# Side-chain replacements in a minibinder against an actinomycete head-tail adaptor

The starting design was an 83-residue helical minibinder that sat against a head-tail adaptor from Actinomycetes, mainly through its second and third helices.

Target sequence: MGIPAWLLRHEITVEPYEGSGANGPIYGDARTVRCFLDEGRTAVRNSEGREVTAEAVAYCPLDAGIGTEDRVTALGRESRVLTVKRRDGGGLPTPDHLEVALQ

Starting design: NMTIEEIKKRIFELIRNAFLTKRRAHAEAEKANKLDQTGNFAWDPLHAVRKELLQLAKDNGVPWEKIDEIAAEQYDAVEKELQ

Computed backbone of the complex, before any changes:
Amino acid sequence: MGIPAWLLRHEITVEPYEGSGANGPIYGDARTVRCFLDEGRTAVRNSEGREVTAEAVAYCPLDAGIGTEDRVTALGRESRVLTVKRRDGGGLPTPDHLEVALQ
Amino acid sequence: NMTIEEIKKRIFELIRNAFLTKRRAHAEAEKANKLDQTGNFAWDPLHAVRKELLQLAKDNGVPWEKIDEIAAEQYDAVEKELQ
């Protein structure tokens, strides 16, 4: 069933990370994603295995297409996606949302 | 069984309790420097409210779309109260 509509109260702007070029990261076109944005510090483990602090977590639909290293603007603040985890809604066998940790 | 007004009050209480649970858990974890040992502070309690709302809709014969609309309104009311 996914995230209930009454919780999709926030919007973020996502510029997908498309790799690195000679002059640094390459980003695709910006798009908006409806989500639940939970501001608050949380420790996460990044792709290099190090623990870092996320300043917010965005709970997004499974089809949001958000990946690690994407550039995200939330509430006027630009940040980088630290981790993306597929979660279920409470012990169900099928994931129903993404947990997107933001720098 | 429940009137719409009673449903509104119940939903308000459920969402308010979820907000207060999140605030307490986050504050305790931050004080204890244990942010890496906490789960989803706001999400888990609020997402769990979804299960209660589904039961309210079923028990009272109210369309899910109506419950969803009420929940959106009560979420706003709770935010304003706890501001």

Binder residues Ile15, Val49, Leu53, Ala71, Ala72 and Tyr75 surrounded Trp6, on a short target helix. Binder Trp43 lay against target Ile3, Leu7, Phe36, Tyr59 and His97, while salt bridges joined binder Lys22 to target Asp38 and binder Asp76 to target Arg9.

All structures and changes in binding came from calculation, not experiment. Each design was built on and compared with the template, meaning the best design up to that point. Residues belong to the binder unless assigned to the target.

## Around target Trp6

Leucine 35 to lysine, in the loop, with aspartate 68 to phenylalanine, in helix 3, gave a much poorer predicted binder. Leu35 had only grazed target Arg41, and Asp68 target Ala5 and Trp6. The variant could not be placed reliably, and such light contacts did not explain the loss.

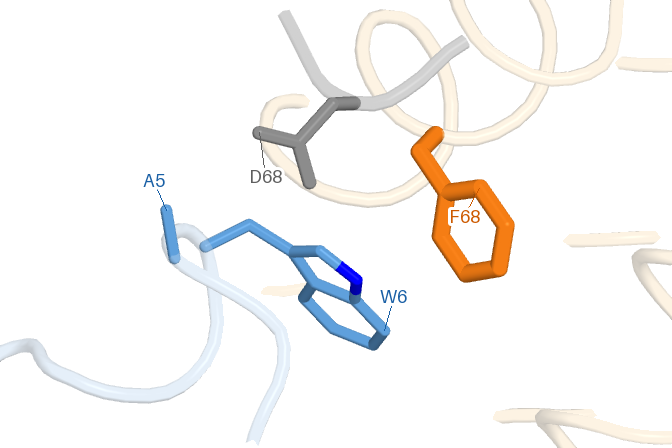
Aspartate 68 to phenylalanine beside target Ala5 and Trp6, with the old side chain gray, the new one orange and target residues blue. The close-ups each come from a single predicted structure, whose polar contacts are dashed; the discussion ignores those that don't recur across predictions.

In helix 2, valine 49 to tryptophan and arginine 50 to valine were predicted to be tolerated, without displacing the template. The binder shifted: position 49 traded target Trp6 for Leu7, and Val50 added target Pro95. Losses elsewhere, including Ile15 against target Trp6, may have offset the gains.

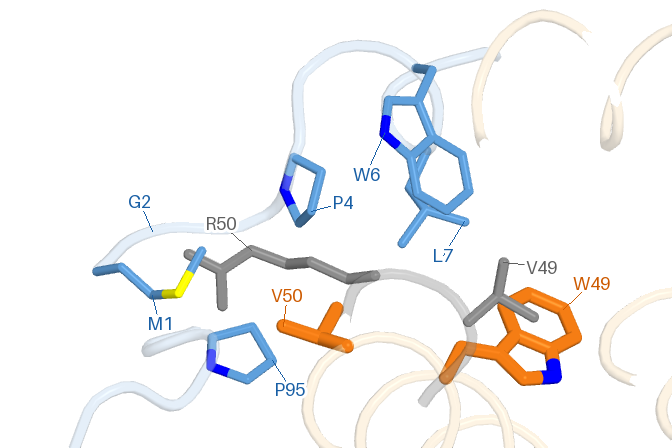
Arginine 50 to valine and valine 49 to tryptophan, with target Met1, Pro4, Trp6, Leu7 and Pro95.

Predicted binding was essentially unchanged by glutamate 30 to glutamine with alanine 72 to glutamate, and neither was kept. Position 30, in helix 1, had no lasting target contact in either form, and position 72, in helix 3, stayed against target Trp6.

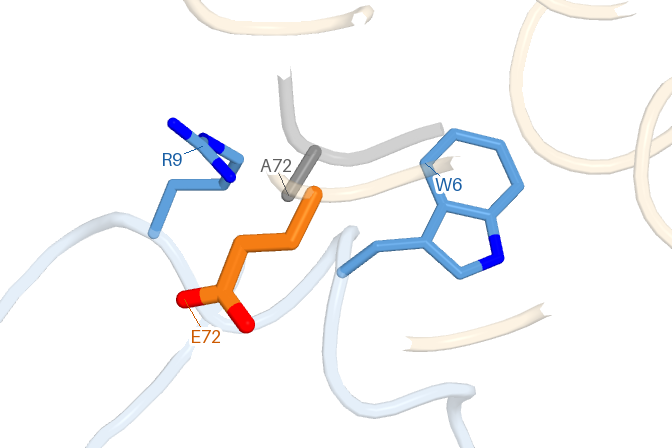
Alanine 72 to glutamate near target Trp6 and Arg9.

## The loop, the start of helix 2 and the face of helix 3

The calculation disfavored alanine 42 to methionine combined with tyrosine 75 to glycine. Ala42 had touched target Phe36 and hydrogen-bonded through its backbone to target Asp38, while Tyr75 had rested on target Trp6 and Arg9. No dependable pose emerged. Glycine removed the ring and tends to destabilize helices, though methionine may also have crowded its site.

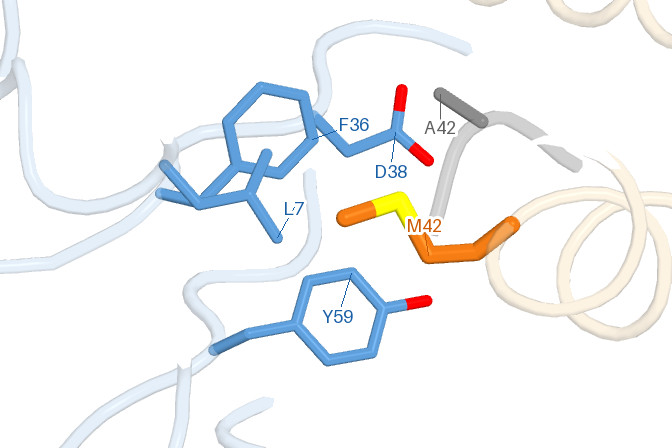
Alanine 42 to methionine among target Leu7, Phe36, Asp38 and Tyr59.

Phenylalanine 41 to arginine with tyrosine 75 to leucine made a poorer predicted binder, whose placement was uncertain. Phe41 had only brushed target Asp38, Arg41 and Thr42, so losing the more engaged Tyr75 ring was a plausible, unproven cause.

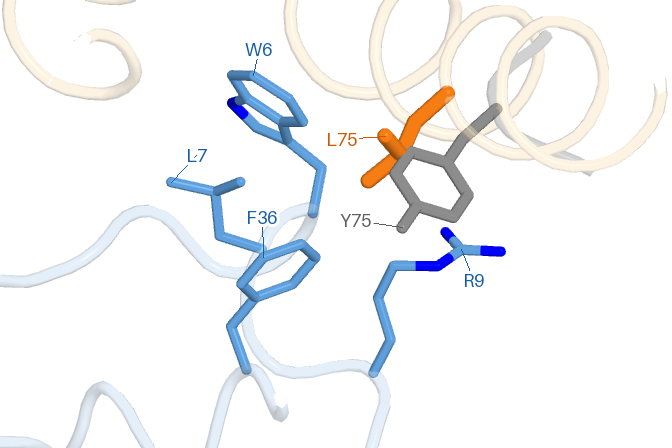
Tyrosine 75 to leucine beside target Trp6, Leu7, Arg9 and Phe36.

Aspartate 36 to asparagine and aspartate 68 to isoleucine were together predicted to be very damaging. The loop's Asp36 had scarcely reached target Ala43, and Asp68 had been similarly peripheral. With no trustworthy model of the complex, the reason remained open.

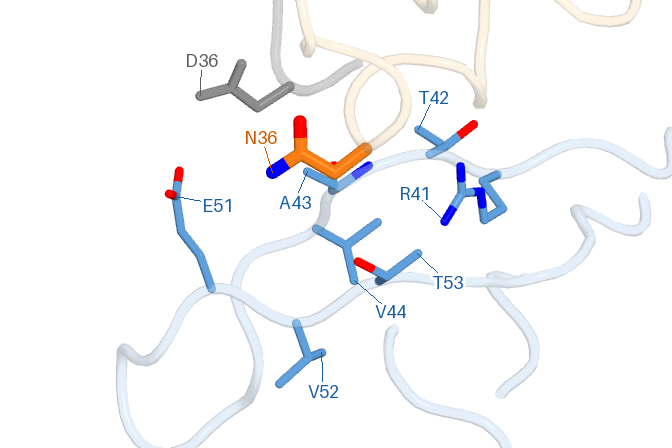
Aspartate 36 to asparagine, overlaid on the template's pose, near target Arg41, Ala43 and Glu51.

## Helix 2 and the target's N-terminal segment

With histidine 47 to valine and arginine 50 to asparagine, predicted binding was much stronger. His47 had touched target Gly89, whereas Val47 met target Pro95, a suitably nonpolar partner. Arg50 had lain along target Met1 and Pro4; the shorter Asn50 kept the proline contact and hydrogen-bonded to target Trp6. Leu46 and Trp64 also closed on that tryptophan, and Asp68 on target Ala5. This suggested a snugger fit, although neither replacement could be credited alone. The design became the template.

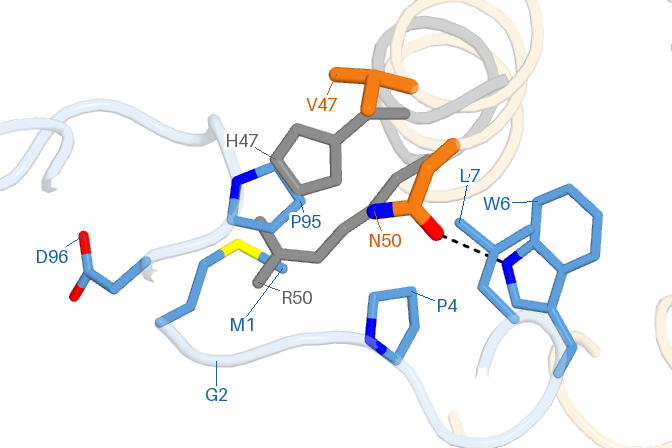
Arginine 50 to asparagine and histidine 47 to valine, with target Met1, Pro4, Trp6 and Pro95.

Leucine 35 to isoleucine with asparagine 50 to valine was strongly disfavored by the calculation. Ile35 made no stable target contact. Val50 touched target Met1, Pro4, Trp6 and Pro95, but its side chain could not supply asparagine's hydrogen bond. Despite some gains elsewhere, the backbones of Ala42 and Trp43 lost their bonds to target Asp38.

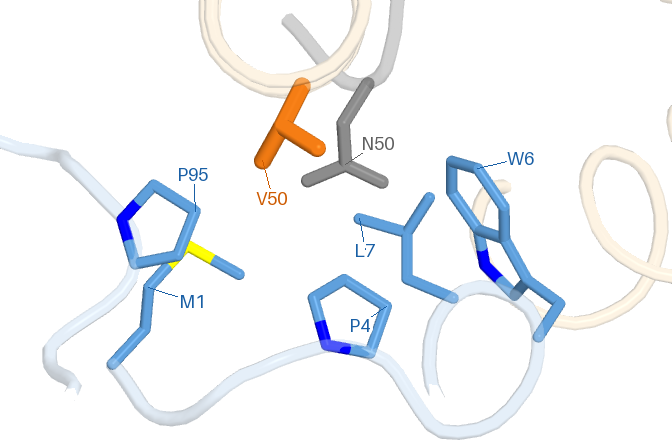
Asparagine 50 to valine among target Met1, Pro4, Trp6 and Pro95.

The design carrying alanine 42 to tyrosine and asparagine 50 to arginine was a far poorer predicted binder. Tyr42 preserved alanine's contacts. Arg50 bonded to the backbone of target Gly2 and Pro93 instead of to Trp6, while Trp64 and Asp68 lost contacts with the target helix. The long arginine may have prevented a close approach there.

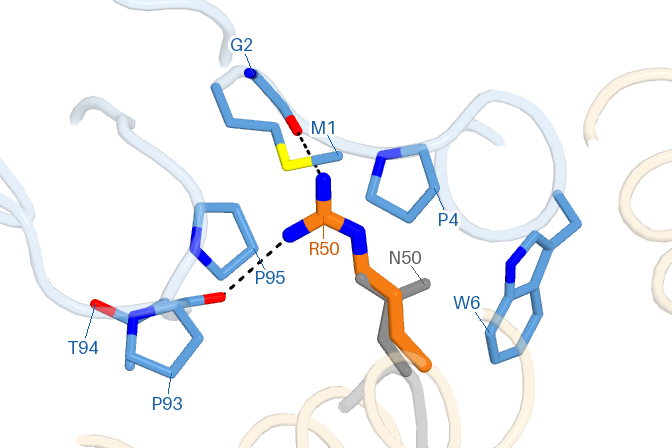
Asparagine 50 to arginine with target Gly2, Pro4, Trp6 and Pro93.

Predicted binding became much weaker after valine 49 to isoleucine and aspartate 68 to methionine. Ile49 still met target Trp6. In this template Asp68 had packed against target Ala5 and Trp6 and accepted a hydrogen bond from the latter's backbone; Met68 hardly reached either. Together with the phenylalanine and isoleucine designs, this suggested that position 68 suited a small polar acceptor.

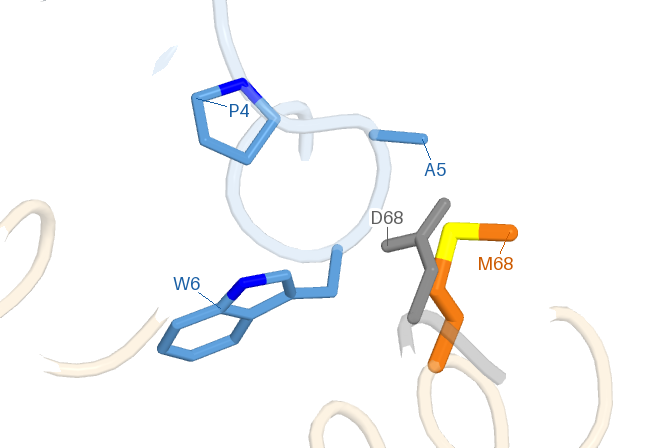
Aspartate 68 to methionine beside target Pro4, Ala5 and Trp6.

## The loop beside target Asp38 and Arg41

Asparagine 40 to glutamine with valine 47 to isoleucine was predicted to be damaging. Gln40 exchanged packing against target Asp38 for hydrogen bonds to target Tyr59 and Glu99, and Ile47 remained on target Pro95. The contacts gave no clear explanation, though new hydrogen bonds do not always repay the cost of displacing water.

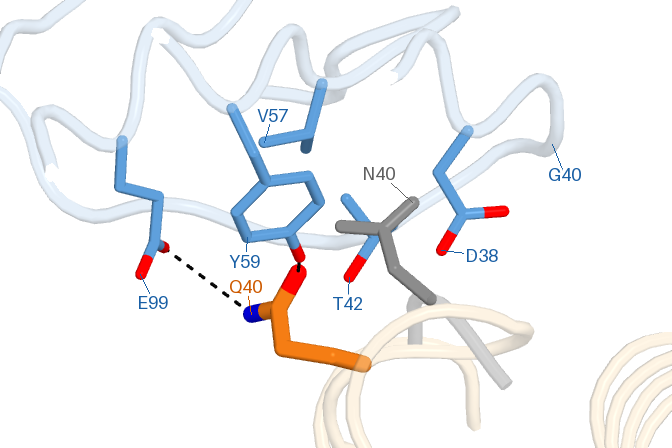
Asparagine 40 to glutamine near target Asp38, Tyr59 and Glu99.

Pairing leucine 35 to histidine with alanine 71 to methionine produced a much poorer predicted binder. His35 skimmed target Arg41 as leucine had, and Met71 stayed on target Trp6. However, Ile15 and Trp64 came away from that tryptophan, and Leu54 from target Met1, perhaps because methionine overfilled the pocket.

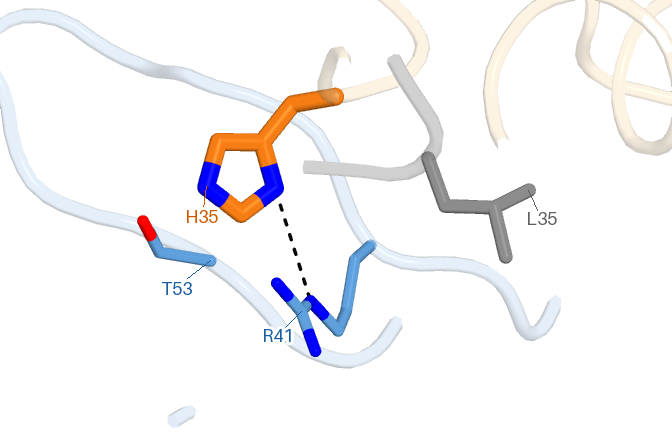
Leucine 35 to histidine beside target Arg41 and Thr53.

Histidine 26 to tyrosine with asparagine 40 to glycine was favored by the calculation. In helix 1, His26 had made no steady contact, and Tyr26 just reached target Glu39 and Gly40. Where Asn40 had leaned on target Asp38, Gly40 bonded to it through the backbone. Glycine's conformational freedom may have helped the loop fit around the carboxylate, although Tyr26 could also have contributed. Trp43 lost target His97 and Tyr75 lost target Phe36, but both replacements went forward into the template.

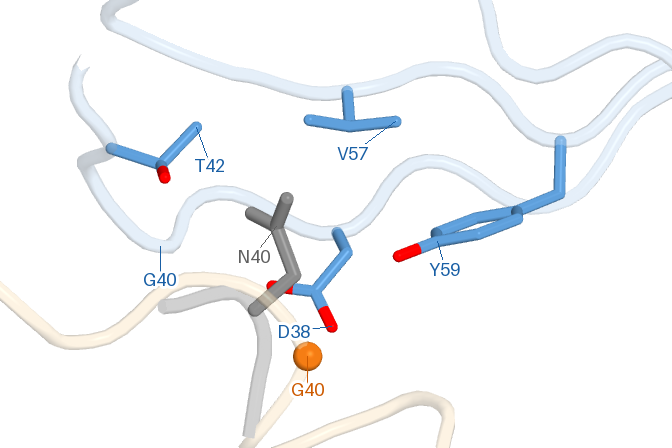
Asparagine 40 to glycine with target Asp38, Gly40, Thr42 and Tyr59.

## The aromatic residues of helices 2 and 3

Tryptophan 43 to serine and tyrosine 75 to leucine left predicted binding far weaker. Trp43 had spanned target Ile3, Leu7, Phe36, Asp38 and Tyr59, whereas the small, polar serine held none of them. The binder moved, and Thr38 and Gly39 lost their bonds to the backbone of target Arg41. Leu75 still touched target Trp6 and Arg9, but may have shared the blame.

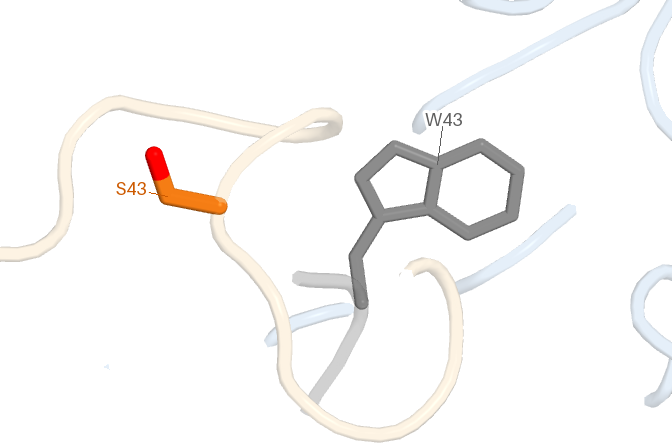
Tryptophan 43 to serine, with the template overlaid on the variant's pose and no target residue near enough to draw.

The calculation heavily disfavored phenylalanine 41 to tyrosine with tyrosine 75 to lysine. Position 41 lost its backbone bond to target Asp38, and Lys75 lay against target Trp6 and Leu7, no longer meeting Arg9, possibly through charge repulsion. The binder changed position, and the loop's bonds to target Arg41 broke.

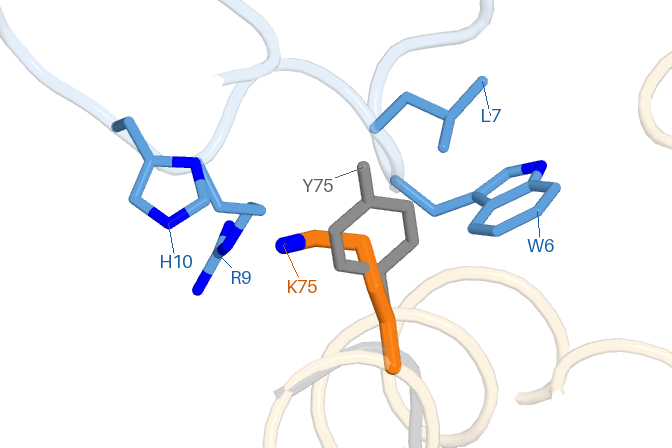
Tyrosine 75 to lysine near target Trp6, Leu7 and Arg9, with the template overlaid on the variant's pose.

Tryptophan 43 to tyrosine plus tyrosine 75 to aspartate was predicted to be severely damaging. No reliable pose was available to inspect. A smaller ring probably covered less of the patch around target Phe36, and aspartate offered no broad face to target Trp6.

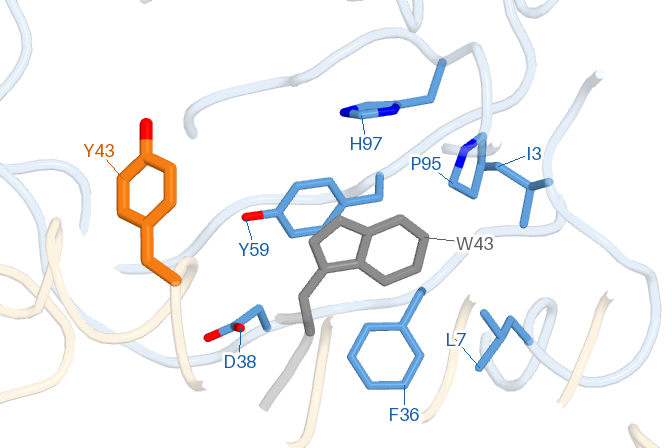
Tryptophan 43 to tyrosine, overlaid on the template's pose, among target Ile3, Leu7, Phe36 and Tyr59.

Glycine 39 to alanine with tyrosine 75 to tryptophan left predicted binding about level. Ala39 kept the backbone bond to target Arg41 and added contact with target Thr42. Trp75 held target Trp6 and Arg9 and reached Phe36, consistent with a preference for an aromatic ring. Phe41 lost its bond to target Asp38, and the template was retained.

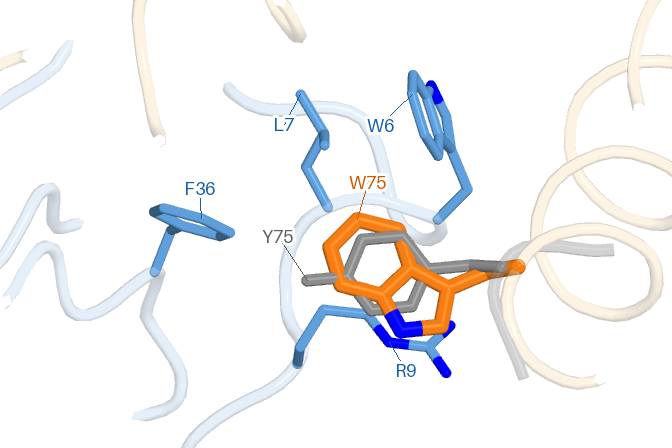
Tyrosine 75 to tryptophan beside target Trp6, Arg9 and Phe36.

## The whole interface

The best design combined histidine 26 to tyrosine, asparagine 40 to glycine, histidine 47 to valine and arginine 50 to asparagine. It was a far better predicted binder than the start, with a confidently modelled interface.

Final design: NMTIEEIKKRIFELIRNAFLTKRRAYAEAEKANKLDQTGGFAWDPLVAVNKELLQLAKDNGVPWEKIDEIAAEQYDAVEKELQ

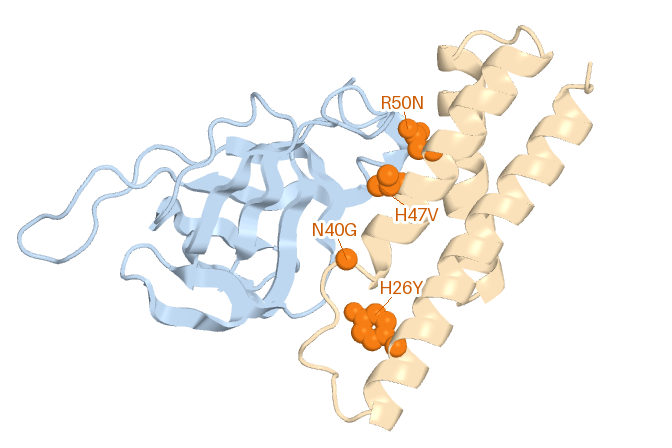
The final complex, with the target pale blue, the binder pale orange and side chains that differ from the start as orange spheres.

Because replacements came in pairs, preferences at single positions remained inferences. The predictions favored a close, largely nonpolar pocket for target Trp6, formed by Ile15, Leu46, Val49, Leu53, Trp64, Ala71, Ala72 and an aromatic residue at 75. Short polar side chains completed it, with Asn50 bonding to target Trp6, Asp68 to the backbone of target Ala5 and Trp6, and Asp76 pairing with target Arg9.

They also favored tryptophan at 43 across the target's hydrophobic patch, valine at 47 against target Pro95, and glycine at 40, accompanied by Tyr26. In that region the binder's backbone did much of the work, with residues 38 and 39 bonding to target Arg41 and residues 40 to 43 to target Asp38.

The calculation disfavored designs with hydrophobic residues at 68, nonaromatic ones at 75, smaller ones at 43 or bulkier ones at 42 or 71, as well as those replacing Leu35, Phe41 or Asn50. Extra contacts elsewhere did not rescue predicted binding when the backbone hydrogen bonds at the start of helix 2 were broadly disrupted.